The target is a peptidylprolyl isomerase from Bacillariophyta.

Target sequence: MQPNIANAGIDPSMLKNYQVQGDESGQATRLRQIENVQRPASDLTNMPFEELPSGVSYREYREGKGAAVIQPGSKVAAEVSIRCKSFSTQKEPGGLKYFSTAADTEFNEIAWTIGSGELPPGLEEAMMGMHRNSLRRIELPSTQVFAARNDNQLPQPTTKDGKRIFERLFKTEATLLFEVLVTRIK

Starting binder: QYFRYRQKLMEFYTKVTVFPLPNGRALLLAIDDDGDYYEDYGILRRDRGRLYFYRPDRAPILLR

Predicted structure:
């Protein structure tokens, strides 16, 4: 579906109730943004997280709600950010961000089918059981990251800074931290 | 790779509309079939005969 100009089925009076002013950044959405979910500053070091047999691990920051649950074959949409843990700084203790749906996509979301091979299998393993509005931080170990790169399963950055970080991932260990906020499940 | 993600995302939205606002601004609204929506503000600009939706720090969206 392509965008339509000047309307298509929304009552114009609804726009009068919607606040338009003051947001020239282009970041406003009423749903949610991954950055708006509260995360304690110390949670990277102090909270237990679940380890899967494959070596993938995760923590859940928000359980989400609703009857729909991610399972093999689910069609999902999510906000995603990806950090390289090898490039940690004091300001960015989880690593520098090389990709985010906020910076790298038109609609602040990516969508795919679970099990399709479009994203790393270990990421999808750690997403099973998530509901709409669930937020998990998922750590993908270097071996799976290298495999995913070889299989074209890593989201590609569009920004110059993201590309520089992504190109350097593979000179050292490339442990990736994904944050995934599920927005839609079908 | 991004084009496949975008194509699949469009399968969730029943409607994607851009509403012109004063001074060349615009509201982009994408509506899910359950009434939830994505919204974004930007600037409509015609460049070399094509109409684009511009936002800071993001690639422009070609509208037509």
């Amino acid at each position: 579906m392509q965008p339509n100009i000047a309307n298509a089925g929304i009552d114009p009076s609804m726009l009068k109730n919607y606040q338009v002013q003051g947001d020239e950044s282009g970041q406003a959405t009423r749903l949610r943004q991954i950055e708006n979910v509260q995360r304690p500053a110390s949670d990277l070091t102090n909270m237990p997280f679940e380890e899967l047999p494959s070596g993938v691990s995760y923590r859940e920051y928000r359980e989400g709600k609703g009857a729909a649950v991610i399972q093999p074959g689910s069609k999902v949409a999510a906000e995603v950010s990806i950090r390289c843990k090898s490039f940690s700084t004091q300001k960015e203790p989880g690593g520098l961000k090389y990709f985010s749906t906020a910076a790298d996509t038109e609609f602040n979301e990516i969508a795919w089918t679970i099990g399709s091979g479009e994203l790393p299998p270990g990421l999808e393993e750690a997403m099973m059981g998530m509901h709409r509005n669930s937020l998990r931080r998922i750590e993908l170990p270097s071996t799976q990251v290298f495999a995913a790169r070889n299989d074209n399963q890593l989201p590609q950055p569009t920004t110059k800074d993201g590309k520089r970080i992504f190109e350097r991932l593979f000179k050292t260990e490339a442990t990736l931290l994904f944050e995934v906020l599920v927005t839609r499940i079908k | 790779q991004y084009f496949r993600y975008r194509q699949k995302l469009m399968e969730f939205y029943t409607k994607v509309t851009v509403f012109p606002l004063p001074n060349g601004r615009a509201l982009l609204l994408a509506i899910d079939d359950d009434g939830d929506y994505y919204e974004d503000y930007g600037i409509l600009r015609r460049d070399r005969g094509r109409l684009y939706f511009y936002r800071p720090d993001r690639a422009p969206i070609l509208l037509r």

All structures and binding effects here are predictions from assessing modelled interfaces, not measurements.

## Variant 1: position 12

Problem: What does F12->L do in the binder's first helix?

Solution: It is predicted to be very harmful. F12 nestles among target K75, V76, A77, A111, R184 and K186, while the leucine variant cannot be placed reliably. Leucine may be too small for this site.

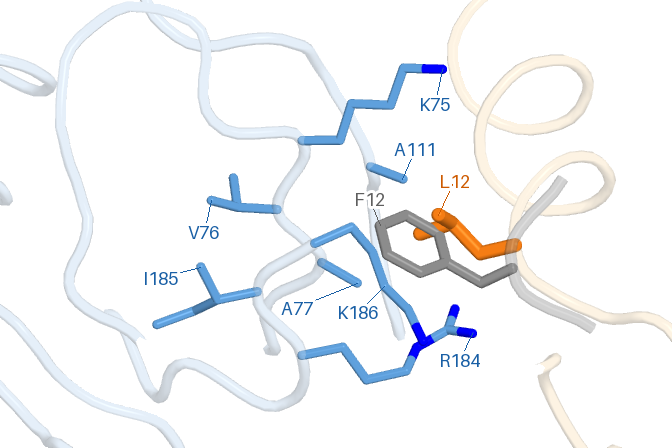
F12->L near target A77, A111 and R184, with the old side chain gray, the new one orange and target residues blue. Here and below, any dashes link polar atoms that lie close in one sampled model; a bond that most other predictions lack is treated as absent in the text.

## Variant 2: position 15

Problem: How does K15->S fare in the binder's first strand?

Solution: It scores far below the incumbent, still the starting design, and its binding mode is uncertain. K15 only grazes target M1, which does not explain the drop.

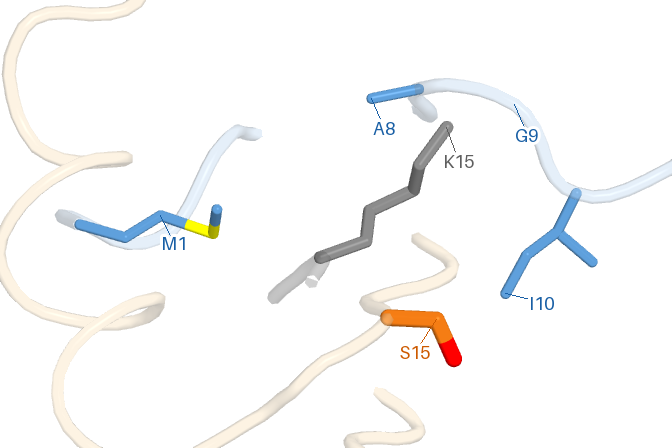
K15->S, overlaid on the earlier pose, near target M1 and I10.

## Variant 3: position 39

Problem: What follows from E39->L in the binder's third strand?

Solution: Predicted affinity is lower. E39 rests against target A28, and the leucine variant finds no dependable pose. Hydrophobicity alone seems insufficient here.

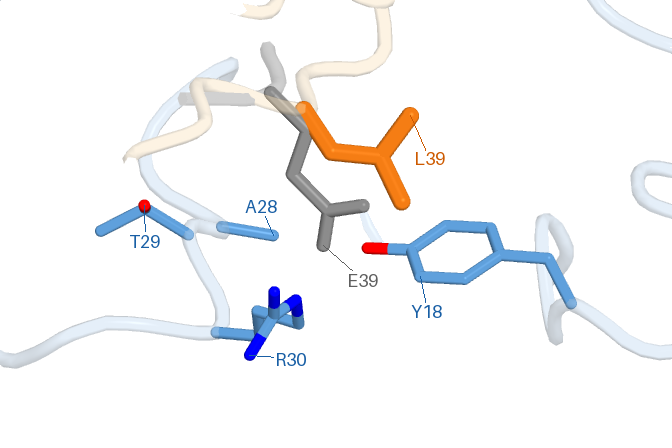
E39->L, overlaid on the earlier pose, near target Y18 and A28.

## Variant 4: positions 39 and 59

Problem: What if E39->F is paired with A59->M in a binder loop?

Solution: The modelled interface improves, and this variant becomes the incumbent. F39 leaves target A28 for L15, Y18, Q19 and V20, a largely hydrophobic patch suited to a ring. M59 reaches target D104, T105, E106 and T158, where alanine had no lasting contact. Both plausibly bury more surface, but neither can be credited separately.

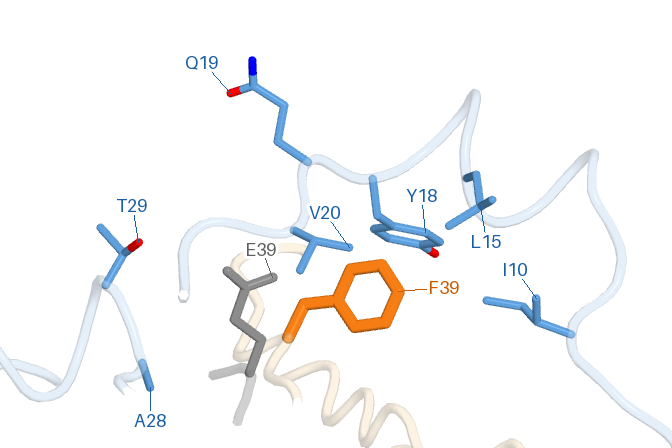
E39->F near target L15, Y18, Q19 and V20.

## Variant 5: position 12

Problem: What happens with F12->E in the binder's helix?

Solution: The calculation strongly disfavors it and yields no trustworthy pose. Target K75, R184 and K186 might seem to invite an acid, but the ring probably uses their aliphatic stems, along with V76, A77 and A111, as a nonpolar surface.

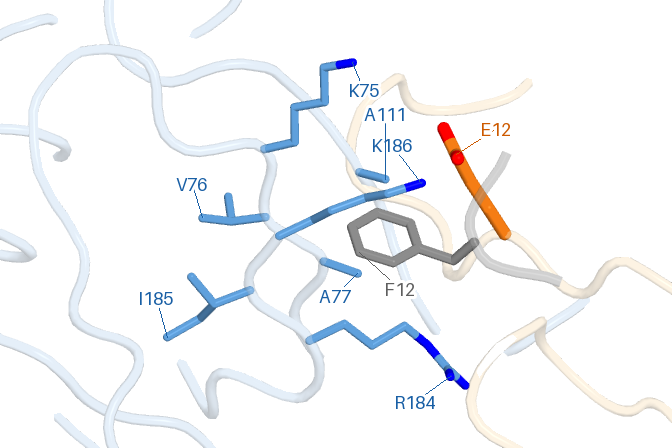
F12->E, overlaid on the earlier pose, near target K75, R184 and K186.

## Variant 6: positions 19 and 63

Problem: How do F19->Y in the binder's first strand and L63->S in its tail fare together?

Solution: They score far below the incumbent, with no reliable placement. F19 lay against target A6, I10 and M14, and L63 against P3 and I5. Both swaps add polarity at nonpolar contacts, so either could be responsible.

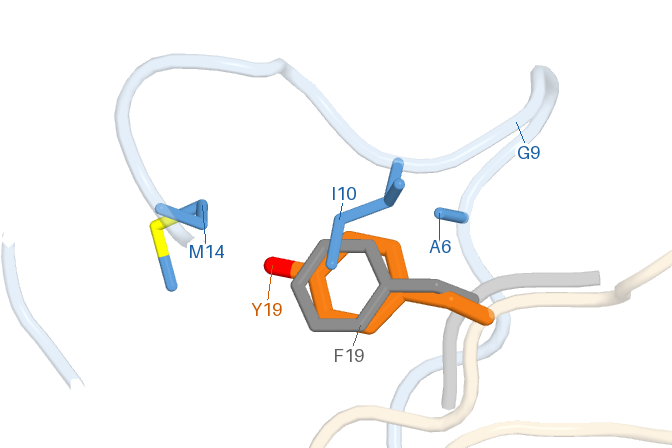
F19->Y, overlaid on the earlier pose, near target A6, I10 and M14.

## Variant 7: position 12

Problem: What does the hydroxyl added by F12->Y do to the binder?

Solution: Predicted affinity is much lower. Y12 keeps target A77, A111, R184 and K186 but loses K75 and V76, and binder Q1 and Y2 lose hydrogen bonds. With leucine and glutamate also disfavored, the site seems to need both phenylalanine's shape and its nonpolar character.

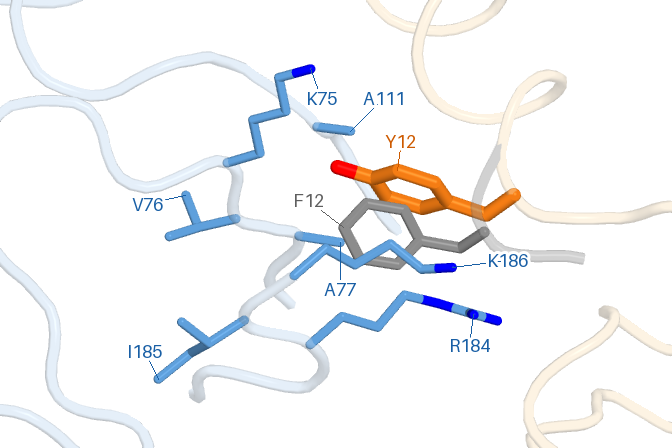
F12->Y near target K75, V76, A77 and A111.

## Variant 8: position 40

Problem: What comes of D40->S in the binder's third strand?

Solution: The modelled interface deteriorates. D40 touches target A28 and hydrogen-bonds to its backbone, whereas S40 bonds to the backbone of G26. Losing the A28 contact or the negative charge may outweigh the replacement bond.

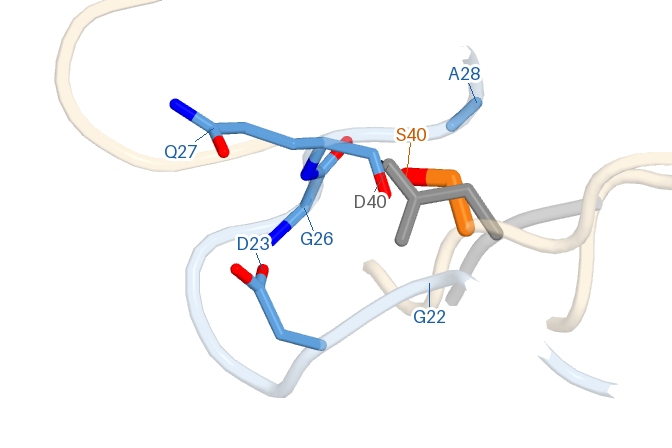
D40->S near target G26 and A28.

## Variant 9: position 11

Problem: How does the charge reversal E11->K affect the binder's helix?

Solution: It is predicted to be harmful. E11 brushes target K75 and K186, while K11 makes no persistent contact, and binder R4 loses its salt bridge to target E118. A positive charge may be unwelcome beside those lysines.

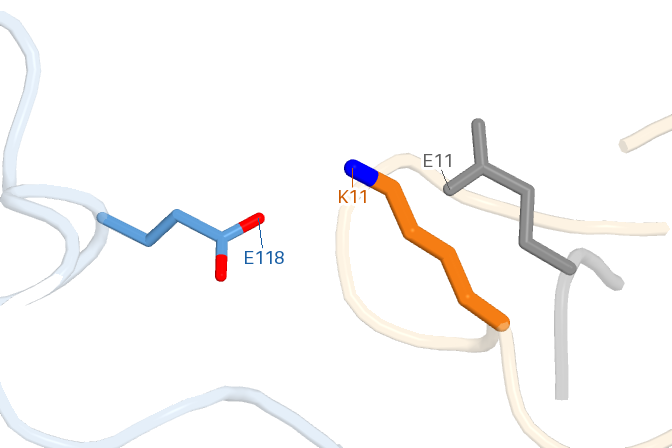
E11->K, with the old binder overlaid on the new pose, and target E118.

## Variant 10: position 40

Problem: What does lengthening the binder's side chain through D40->E do?

Solution: The calculation favors it, making this the incumbent. E40 still touches target A28 but gives up the backbone hydrogen bond. Elsewhere, binder Y5 gains target P155, V16 gains F107 and T17 bonds to N4, though V18 and L63 lose contacts. The longer acid may let the binder settle differently; its own contacts do not explain the gain.

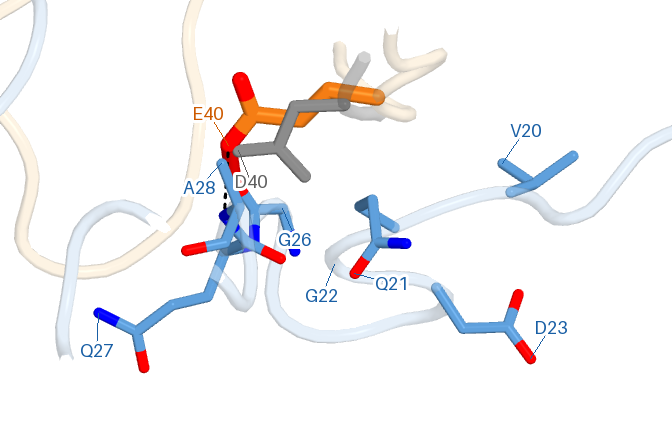
D40->E near target G26, Q27 and A28.

## Variant 11: positions 11 and 19

Problem: What results from combining E11->D and F19->L in the binder?

Solution: Predicted affinity is far lower. D11 gains a hydrogen bond to target K186 through its backbone, but L19 keeps only I10, where F19 also covered A6. Binder T17 loses target N4 and A6 too. A looser hold on the target's N-terminal segment is a plausible cause, though the swaps are not separated.

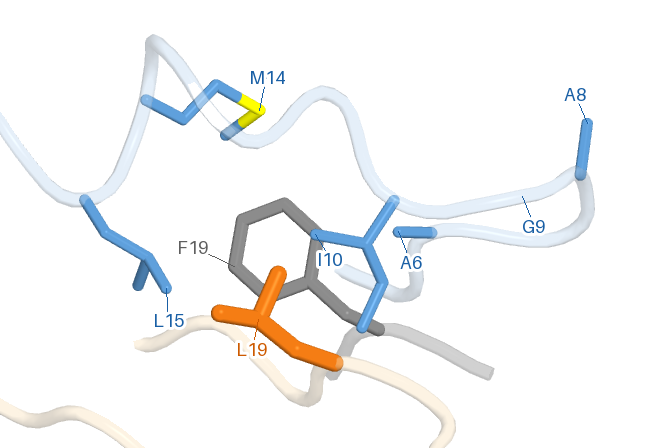
F19->L near target A6 and I10.

## Variant 12: positions 10 and 13

Problem: How does the binder respond to M10->V in its helix and Y13->R in the following loop?

Solution: The pair is strongly disfavored by the calculation, and the pose becomes uncertain. M10 touched target M1 and F107, and Y13 hydrogen-bonded to R184. Valine has less reach, and arginine could repel R184; either might matter.

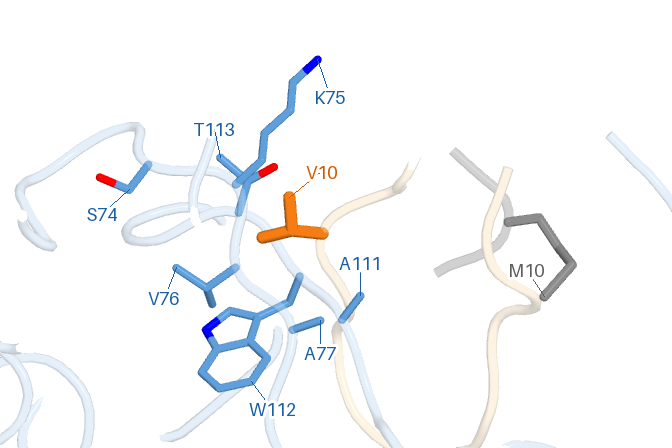
M10->V, overlaid on the earlier pose, with target K75, A111 and W112.

## Variant 13: position 30

Problem: What is the effect of A30->I in the binder's second strand?

Solution: It is predicted to be helpful and joins the incumbent. Alanine had no regular target contact, while I30 reaches target F107. The larger nonpolar side chain probably fills space beside that ring.

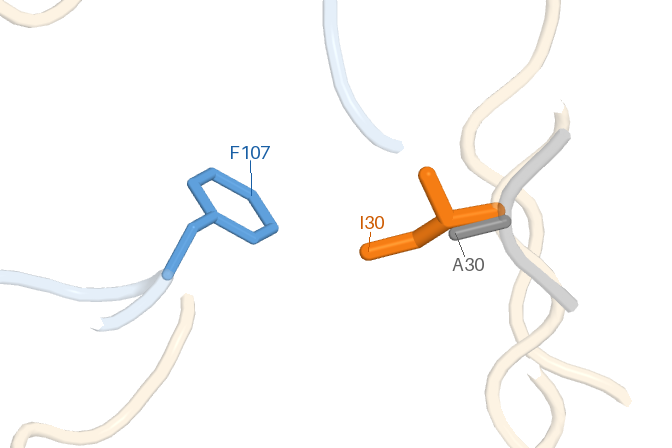
A30->I near target F107.

## Variant 14: position 9

Problem: What happens when L9->F puts a ring into the binder's helix?

Solution: The modelled interface deteriorates sharply. L9 touches target F107, E109 and A111, but F9 loses A111. Binder Y5 also loses target E118 and L119, and K8 loses W112, suggesting that the extra bulk shifts the helix.

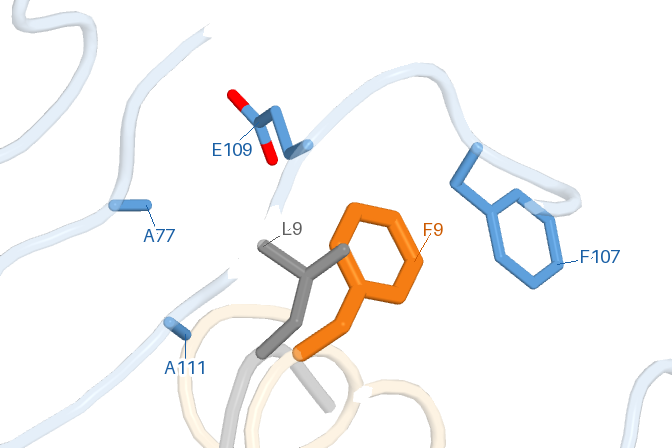
L9->F near target F107, E109 and A111.

## Variant 15: position 55

Problem: How does R55->Y fare in a binder loop?

Solution: It scores well below the incumbent. R55 hydrogen-bonds to the backbone of target E106, despite lying near the like-charged target R30. Y55 holds no target contact, so the bond may be worth more than relief from repulsion.

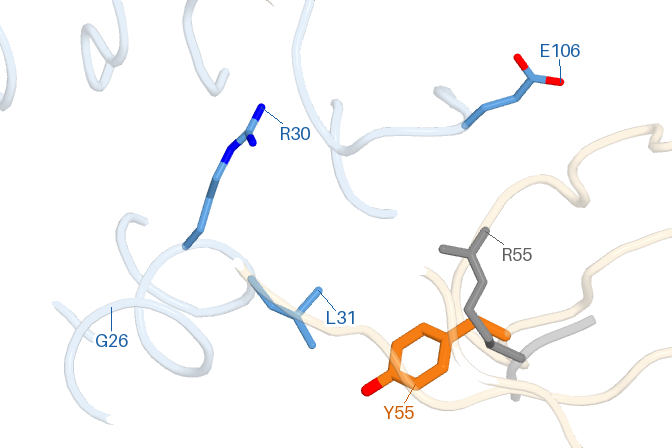
R55->Y near target R30 and E106.

## Variant 16: position 61

Problem: What does I61->L do near the binder's C-terminus?

Solution: Predicted affinity is lower. L61 retains target E106 and F107 but misses P3, and binder F39 and Y41 lose backbone hydrogen bonds to target Q21. Isoleucine's branching may fit better between the two target segments.

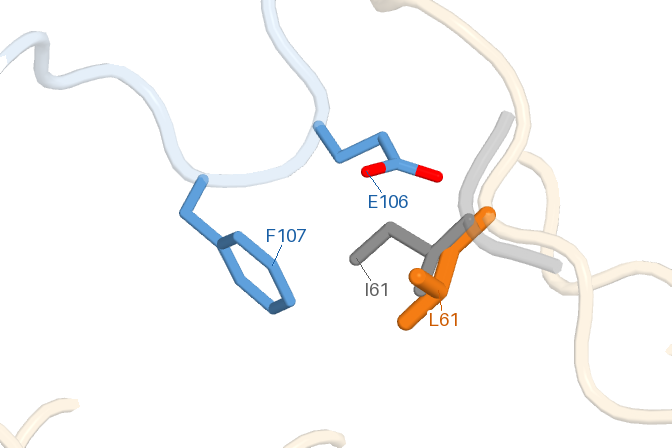
I61->L, with the old binder overlaid on the new pose, near target E106 and F107.

## Variant 17: positions 20 and 40

Problem: What follows from P20->L and E40->Q, both in binder strands?

Solution: Together they are predicted to be harmful. L20 meets target N7 instead of I5. In the incumbent, E40 now forms a salt bridge with target R30, which neutral Q40 merely skims. Losing the charge may matter, as serine also suggested, but the proline swap could contribute.

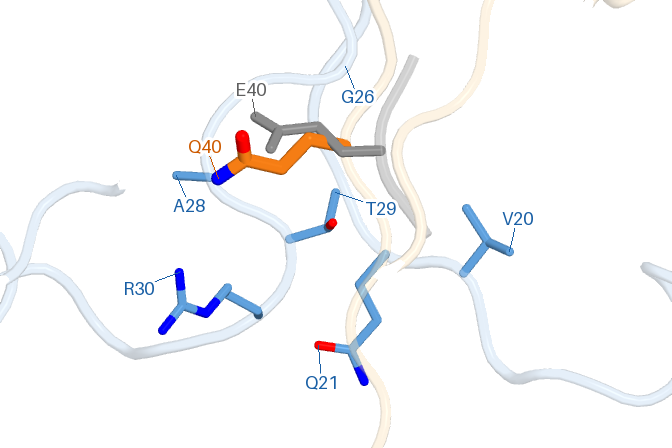
E40->Q near target A28, T29 and R30.

## What the target wants

The best design is variant 13, which carries A30->I, E39->F, D40->E and A59->M and scores far above the start.

Final binder: QYFRYRQKLMEFYTKVTVFPLPNGRALLLIIDDDGDYYFEYGILRRDRGRLYFYRPDRMPILLR

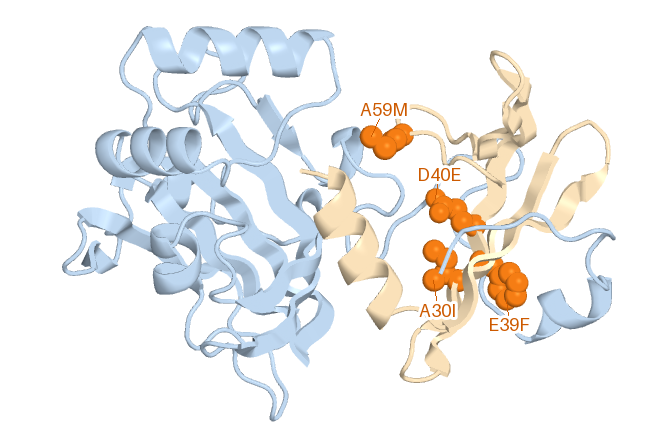
The final complex, with the target pale blue, the binder pale orange and the changed side chains as orange spheres.

The predictions favor a closely fitted binder helix, with phenylalanine at 12 in the site around target A77 and A111, and leucine at 9. Around target F107, they favor nonpolar binder side chains, including isoleucine at 30 and 61.

Along the target's N-terminal segment, the modelled binder pairs its backbone through V16, V18, F39 and Y41, and lays F19 and F39 on hydrophobic residues, while M59 covers target D104 to E106. Support for the side chains at 19, 39 and 59 comes only from paired swaps. Among polar binder residues, the calculation prefers glutamate at 40 near target R30, arginine at 55 by the target E106 backbone, and the original E11 and K15.

The predictions advise against leucine, glutamate or tyrosine at binder position 12, a ring at 9, lysine at 11 and leucine at 39, and they warn that even swaps as conservative as I61->L can be costly.